# Tuning a nanobody against a Clostridium ferredoxin

The starting design is a 115-residue nanobody that sits across a helix and neighbouring loops of a Clostridium ferredoxin. Its CDR2 faces acidic side chains on the helix, while CDR1 and CDR3 lie against the loops.

Target: MKSSIKVINLNNKKVISNIRSALANKNGIIACEIKATQGTIDVIYDEHYIKEEEILDTIENLGYSTI

Starting nanobody: QVQLVESGGGLVQAGGSLRLSCAASGFTFRIYNMAWYRQAPGKEREWVAAIIVRRDKTKYADSVKGRFTISRDNAKNTVYLQMNSLKPEDTAVYYCYVHTYDDYWGQGTQVTVSA

The predicted pose of the binder on its target:
Amino acid sequence: MKSSIKVINLNNKKVISNIRSALANKNGIIACEIKATQGTIDVIYDEHYIKEEEILDTIENLGYSTI
Amino acid sequence: QVQLVESGGGLVQAGGSLRLSCAASGFTFRIYNMAWYRQAPGKEREWVAAIIVRRDKTKYADSVKGRFTISRDNAKNTVYLQMNSLKPEDTAVYYCYVHTYDDYWGQGTQVTVSA
């Protein structure tokens, strides 16, 4: 499965690093590409282990606003 | 300038209720997620509740689930925390929080729950 998630103000090294670290700790994440210029996070994941809702929750729990 | 101003704290008996308010200004309120945190004396600040714009969703820490309700009023640029069935363990300074370009915190409002 692939999801493209927009995040407000995704142009900060600290924000990007925190998101990468948080997603790296989740089982079922296969790949993560952060496209800062587009403000998007592209995630490839195994939907049998993780749902898009948990991926969104992970980003939102850091305090960041998803669109 | 981003400003967050909490109010509504006070002293209440266990089992009682309080409603906290957070007046926000200096940013486009309706598009940003908002959260409440709290800090008891000698403890680290802990997350309490969040309100998510995209999915119209509210989230709660396990310790407050079923007792606290976060809400927002976009016309008033205000976030609320309704606290019911309060316990002495809920005693803390409560902070409103938003991340825009940076993290912004209110000054906090003291909630004290007596046995």

Residues are numbered sequentially along each chain, not by an antibody scheme. All structures and outcomes here are computed rather than measured, so real binding may differ.

The binder's Arg55, Lys57 and Lys59 form salt bridges within the target's Glu53, Asp57 and Glu60 patch. Binder Asn33 and His99 meet target Tyr64, and binder Ile31 and Tyr32 rest on target Ile8. Each variant is compared with the parent sequence, the best design up to that point.

## Y32F

In CDR1, Tyr32 lies against the target's Ile8 and hydrogen bonds to its Asn9. If Y32F is tested, it should come out ahead of the parent sequence.

Phe32 keeps the Ile8 contact, while the binder's His99 and Tyr101 backbone now bond to Asn9. Removing the hydroxyl may free Asn9 for these CDR3 partners. Y32F is carried forward.

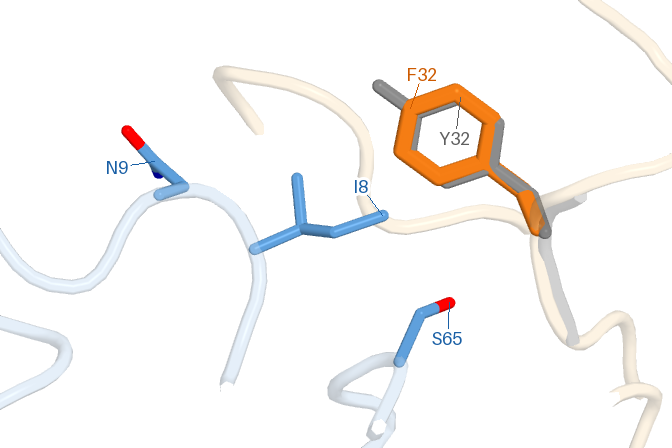
Y32F beside target Ile8, Asn9 and Ser65, with the old side chain gray, the new one orange and target residues blue. Only one of the repeated predictions is pictured each time, with dashes for its possible hydrogen bonds; the text follows the consensus of the predictions, so the two can differ.

## H99L

His99, in CDR3, bonds to the target's Asn9 and leans on its Tyr64. The predicted effect of H99L is that binding gets much weaker.

No reliable pose emerges. Leucine's side chain cannot hydrogen bond, which may be the problem. His99 stays.

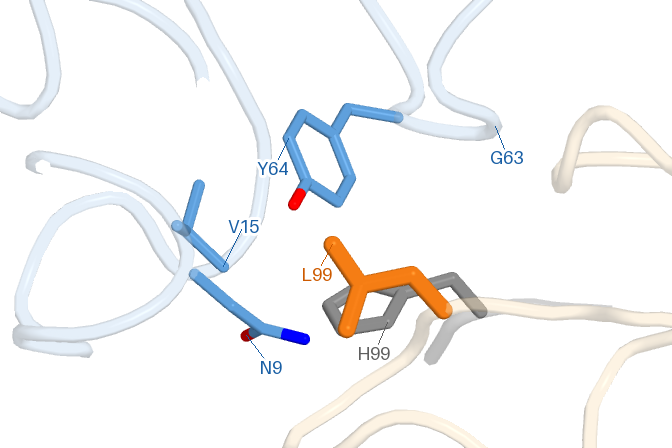
H99L with target Asn9, Val15, Gly63 and Tyr64.

## K59N

Lys59, in CDR2, forms salt bridges with the target's Asp57 and Glu60 and a hydrogen bond with its Asn61. With K59N, the binder is predicted to bind much more strongly than the parent sequence.

Asn59 bonds to Asp57 and Asn61. New hydrogen bonds also link binder Asn33 to target Glu60, and framework residues Tyr37 and Trp47 to the target backbone at Leu62 and Asn61. Some contacts with target Ile8 and Asn9 disappear. The shorter side chain probably lets the framework settle against the helix end, outweighing the lost salt bridges. K59N joins the parent sequence.

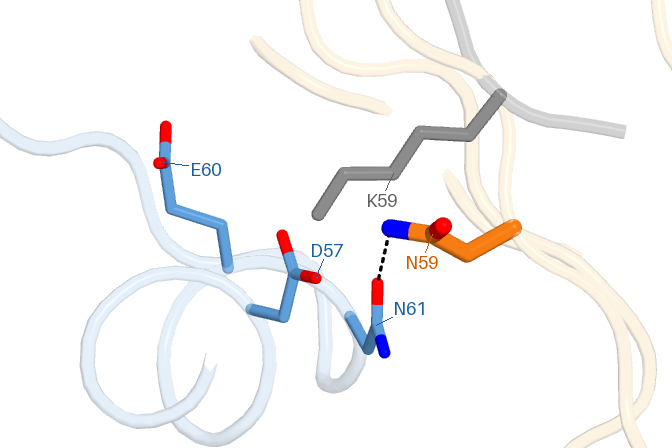
K59N with target Asp57, Glu60 and Asn61.

## H99L revisited

His99 now bonds to the backbone of the target's Asn9 and still touches its Tyr64. In this setting, H99L is predicted to be affinity-reducing.

Leu99 nestles against target Val15 and Tyr64, and binder Asp102 gains a bond to target Asn12. These apparently cannot make up for losing histidine, which stays.

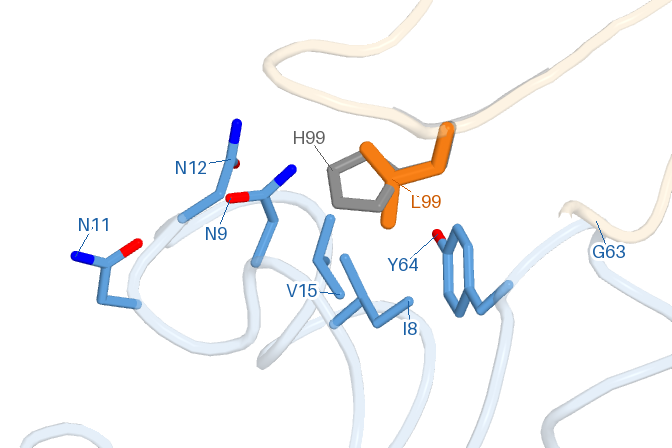
H99L among target Asn9, Asn12, Val15 and Tyr64.

## H99T

A small polar side chain replaces the same histidine, between target Asn9 and Tyr64. H99T should finish far behind the parent sequence.

Thr99 touches Tyr64 and makes a backbone bond with target Gly63, but none with Asn9. It may be too short to span the site, and it is dropped.

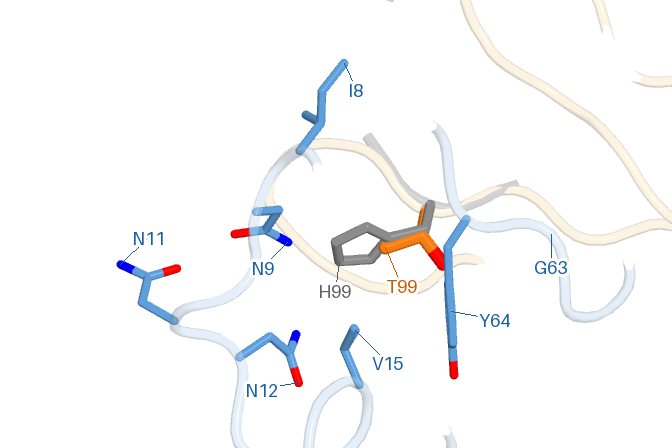
H99T among target Asn9, Val15, Gly63 and Tyr64.

## A35I+H99F

Ala35, in CDR1, only grazes the target's Asn61, Leu62 and Gly63, while His99 links its Asn9 and Tyr64. Together, the replacements are expected to weaken binding sharply.

Ile35 meets Gly63, and Phe99 contacts target Asn12, Val15 and Tyr64. However, binder Tyr37 loses its bond to Leu62 and binder Ala50 leaves Asn61. Added bulk may push the framework away, though neither replacement can be blamed alone. The pair is discarded.

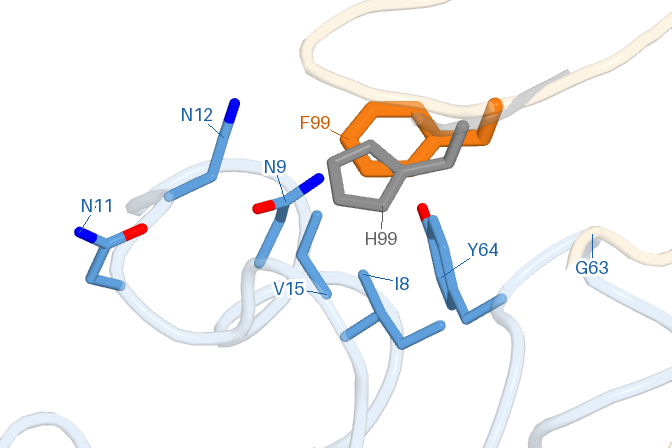
H99F with target Asn9, Asn12, Val15 and Tyr64.

## A35Y+D102P

Ala35 sits lightly by the target's helix end, and CDR3's Asp102 brushes target Asn12. The A35Y+D102P variant is modelled as binding far more weakly than the parent sequence.

It has no dependable pose. Tyrosine could crowd the interface, or proline could distort CDR3. Neither is kept.

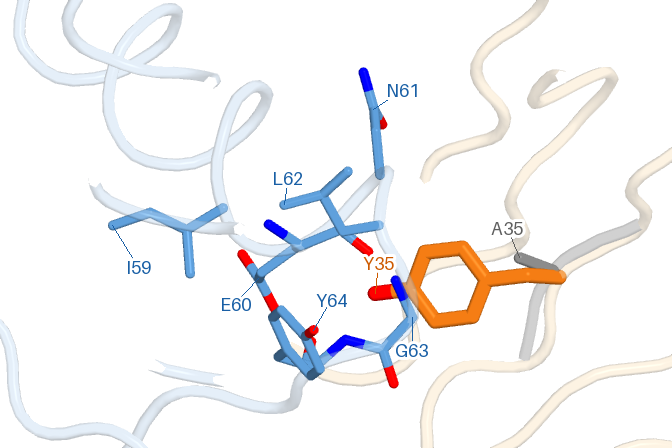
A35Y laid onto the parent's pose, near target Asn61, Leu62 and Gly63.

## D103N

Asp103, in CDR3, makes only glancing contact with the target's Asn12, Lys14, Val15 and Tyr64. The prediction for D103N is roughly affinity-neutral.

Asn103 sits just as loosely, suggesting that the charge contributes little here. Binder Arg55 loses its salt bridge to target Glu53 at no evident cost. The parent sequence stands.

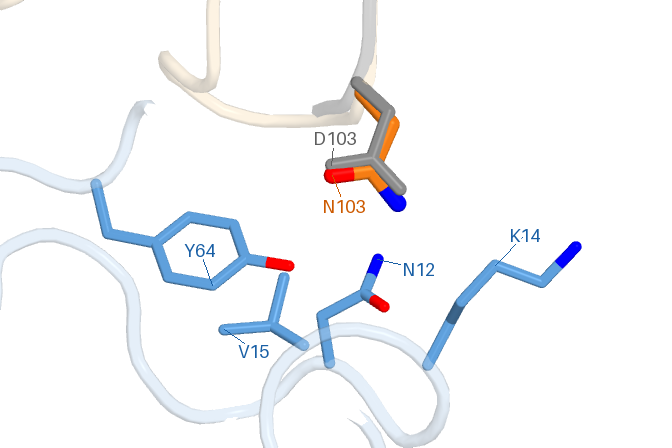
D103N near target Asn12, Lys14, Val15 and Tyr64.

## T100L

Thr100, in CDR3, bonds to the target's Asn9 through its backbone. If tested, T100L should trail the parent sequence.

Leu100 keeps that bond. The Arg55 bridge to target Glu53 goes, as it does with the neutral D103N, so the contacts do not explain the decline. Thr100 stays.

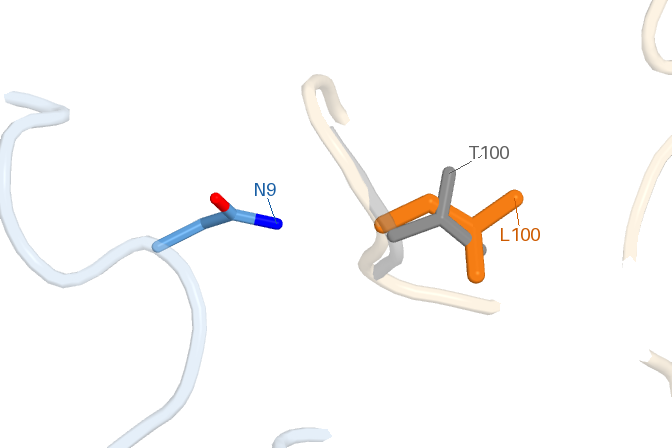
T100L beside target Asn9.

## A35Q+R55H

Ala35 skims the target's helix end, while CDR2's Arg55 rests on target Leu56 and pairs with Glu53, Asp57 and Glu60. The predicted result of A35Q+R55H is much weaker binding.

The variant cannot be placed with confidence. Histidine lacks arginine's reach and dependable charge, and glutamine adds bulk, so either could be responsible. Both are dropped.

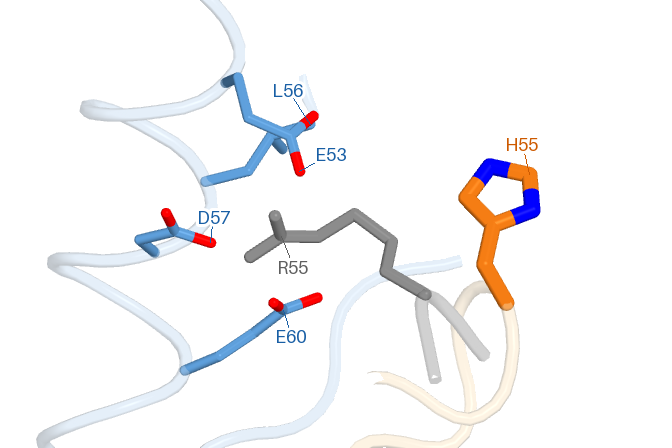
R55H with target Glu53, Leu56, Asp57 and Glu60.

## N33K+R55T

Asn33, in CDR1, hydrogen bonds with the target's Glu60, Tyr64 backbone and Ser65, while Arg55 engages the acidic patch. This variant is predicted to bind far more weakly than the parent sequence.

Its pose is uncertain. Lysine probably cannot reproduce asparagine's compact network, and threonine cannot form salt bridges, but their effects are not separated. The parent sequence is unchanged.

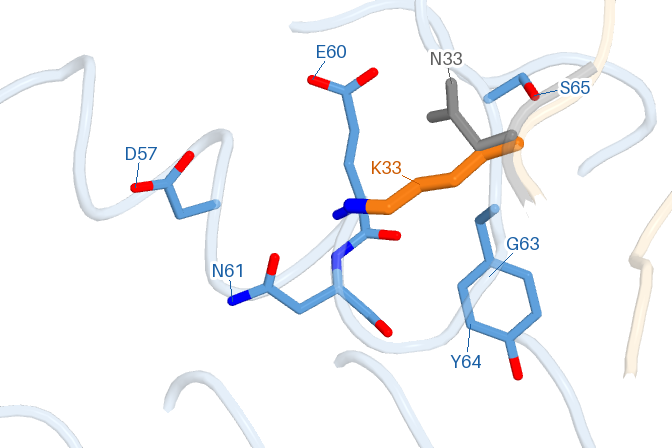
N33K laid onto the parent's pose, near target Glu60, Tyr64 and Ser65.

## D103P

Asp103 lies at the edge of the target's Asn12, Lys14, Val15 and Tyr64. D103P is computed to be strongly affinity-reducing.

Pro103 only brushes Asn12. Since asparagine is tolerated here, proline's backbone constraint is a likelier cause than the lost charge. It is not adopted.

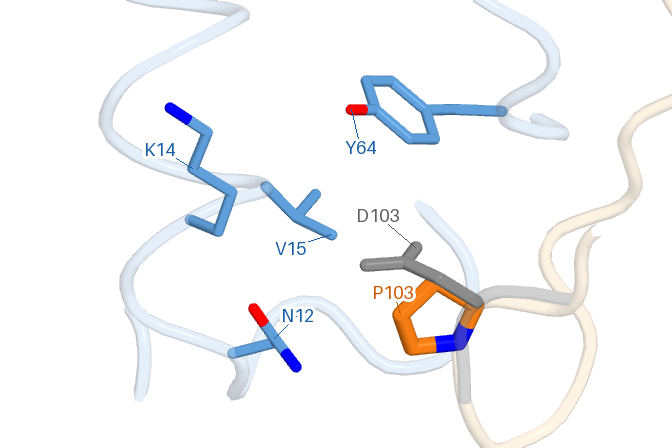
D103P near target Asn12, Lys14, Val15 and Tyr64.

## H99E

An acid replaces His99, which holds the target's Asn9 backbone and touches its Tyr64. H99E should land well behind the parent sequence.

Glu99 bonds to target Asn9 and Gly63 and contacts Val15 and Tyr64, while binder Tyr101 takes over Thr100's backbone bond to Asn9. Hydrogen bonding alone thus seems insufficient, and a charge beside these nonpolar surfaces may be costly. His99 remains.

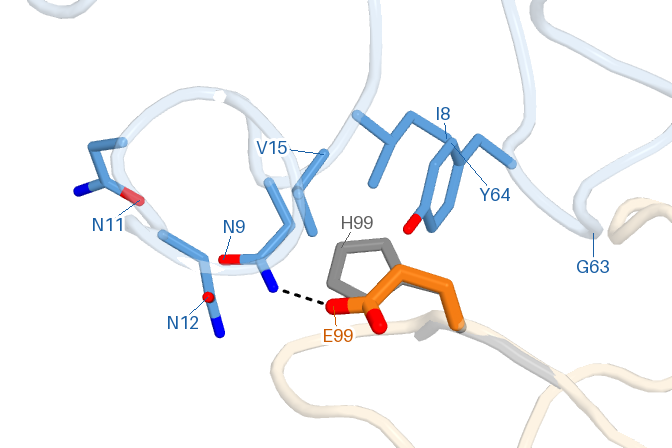
H99E among target Asn9, Val15, Gly63 and Tyr64.

## Y101R+D103E

In CDR3, Tyr101 makes a backbone bond to the target's Asn11, and Asp103 barely reaches its Val15. The expected effect of Y101R+D103E is stronger binding.

Arg101 hardly touches the target, but the longer Glu103 settles on Val15. Binder His99 now rests against target Asn9, and binder Asp102 bonds to target Asn12. CDR3 may fit more snugly, though the credit cannot be divided. Both replacements are carried forward.

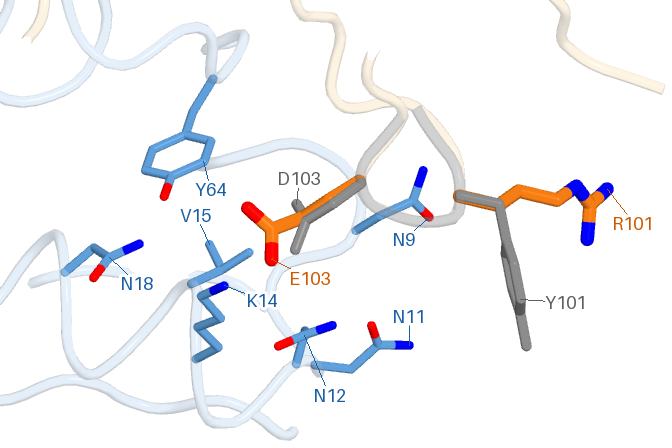
Y101R+D103E with target Asn9, Asn11, Asn12 and Val15.

## N59K+E103D

Asn59 bonds to the target's Asp57 and Asn61, and Glu103 lies on its Val15. With both reverted, the binder is predicted to bind much more weakly than the parent sequence.

Lys59 regains its salt bridges, but binder Asn33 and Tyr37 lose their bonds to target Glu60 and Leu62. Asp103 leaves Val15. This largely mirrors K59N, suggesting that lysine accounts for much of the loss, although E103D may contribute. Neither is kept.

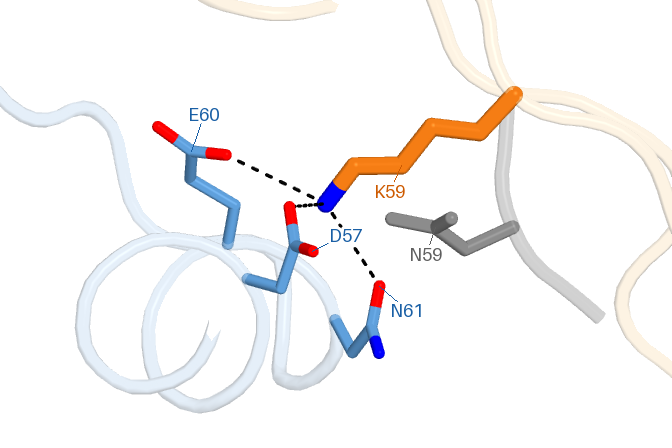
N59K with target Asp57, Glu60 and Asn61.

## Y97T

Tyr97, at the base of CDR3, covers the target's Leu62, Gly63 and Tyr64. Y97T is predicted to be severely affinity-reducing.

Thr97 scarcely reaches Leu62, and binder His99 and Glu103 lose their packing against target Asn9 and Val15. The ring probably both covers the target and supports CDR3. Tyr97 stays.

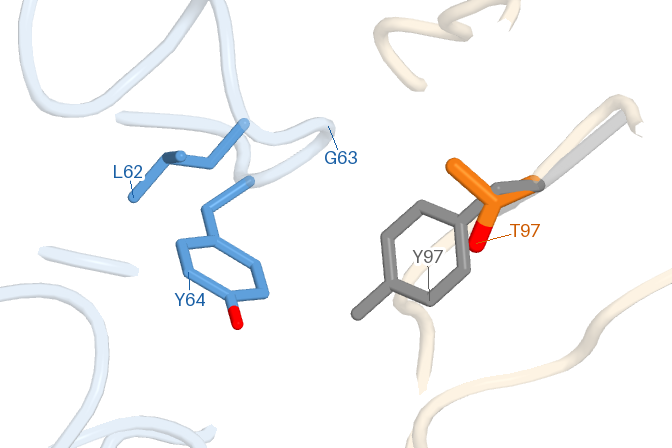
Y97T with target Leu62, Gly63 and Tyr64.

## What this target wants

The best design carries Y32F+K59N+Y101R+D103E. Its interface is modelled with confidence, and it is predicted to bind far more strongly than the start.

Final nanobody: QVQLVESGGGLVQAGGSLRLSCAASGFTFRIFNMAWYRQAPGKEREWVAAIIVRRDKTNYADSVKGRFTISRDNAKNTVYLQMNSLKPEDTAVYYCYVHTRDEYWGQGTQVTVSA

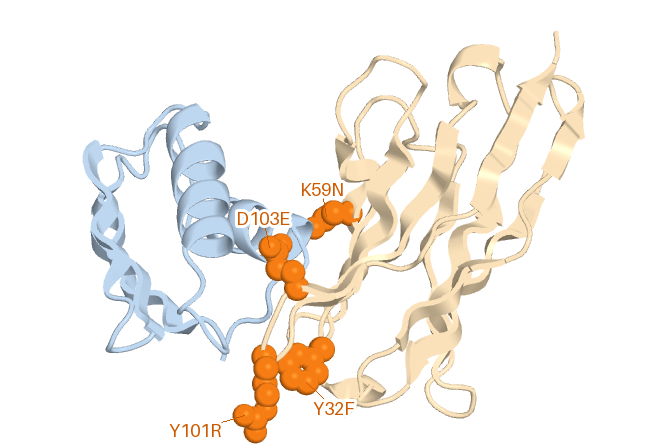
The final complex, with the target pale blue, the binder pale orange and the changed side chains as orange spheres.

The predictions favor a close fit along the target's Asn61 to Tyr64 stretch. On the binder, that means a short, neutral hydrogen bonder at 59, a broad aromatic at 97, and Tyr37 and Trp47 bonding to the target backbone. Position 32 does better with a plain ring against target Ile8, and histidine beats every alternative tried at 99.

The acidic helix appears suited to the long, positive side chains of binder Arg55 and Lys57, with Asn33 bonding alongside, although none is tested alone. Arg101 and Glu103 are favored as a pair.

The predictions argue against lysine at 59, leucine at 100, proline at 103 and, less certainly, bulk at 35. Extra salt bridges seem worth less here than letting the two surfaces sit close together.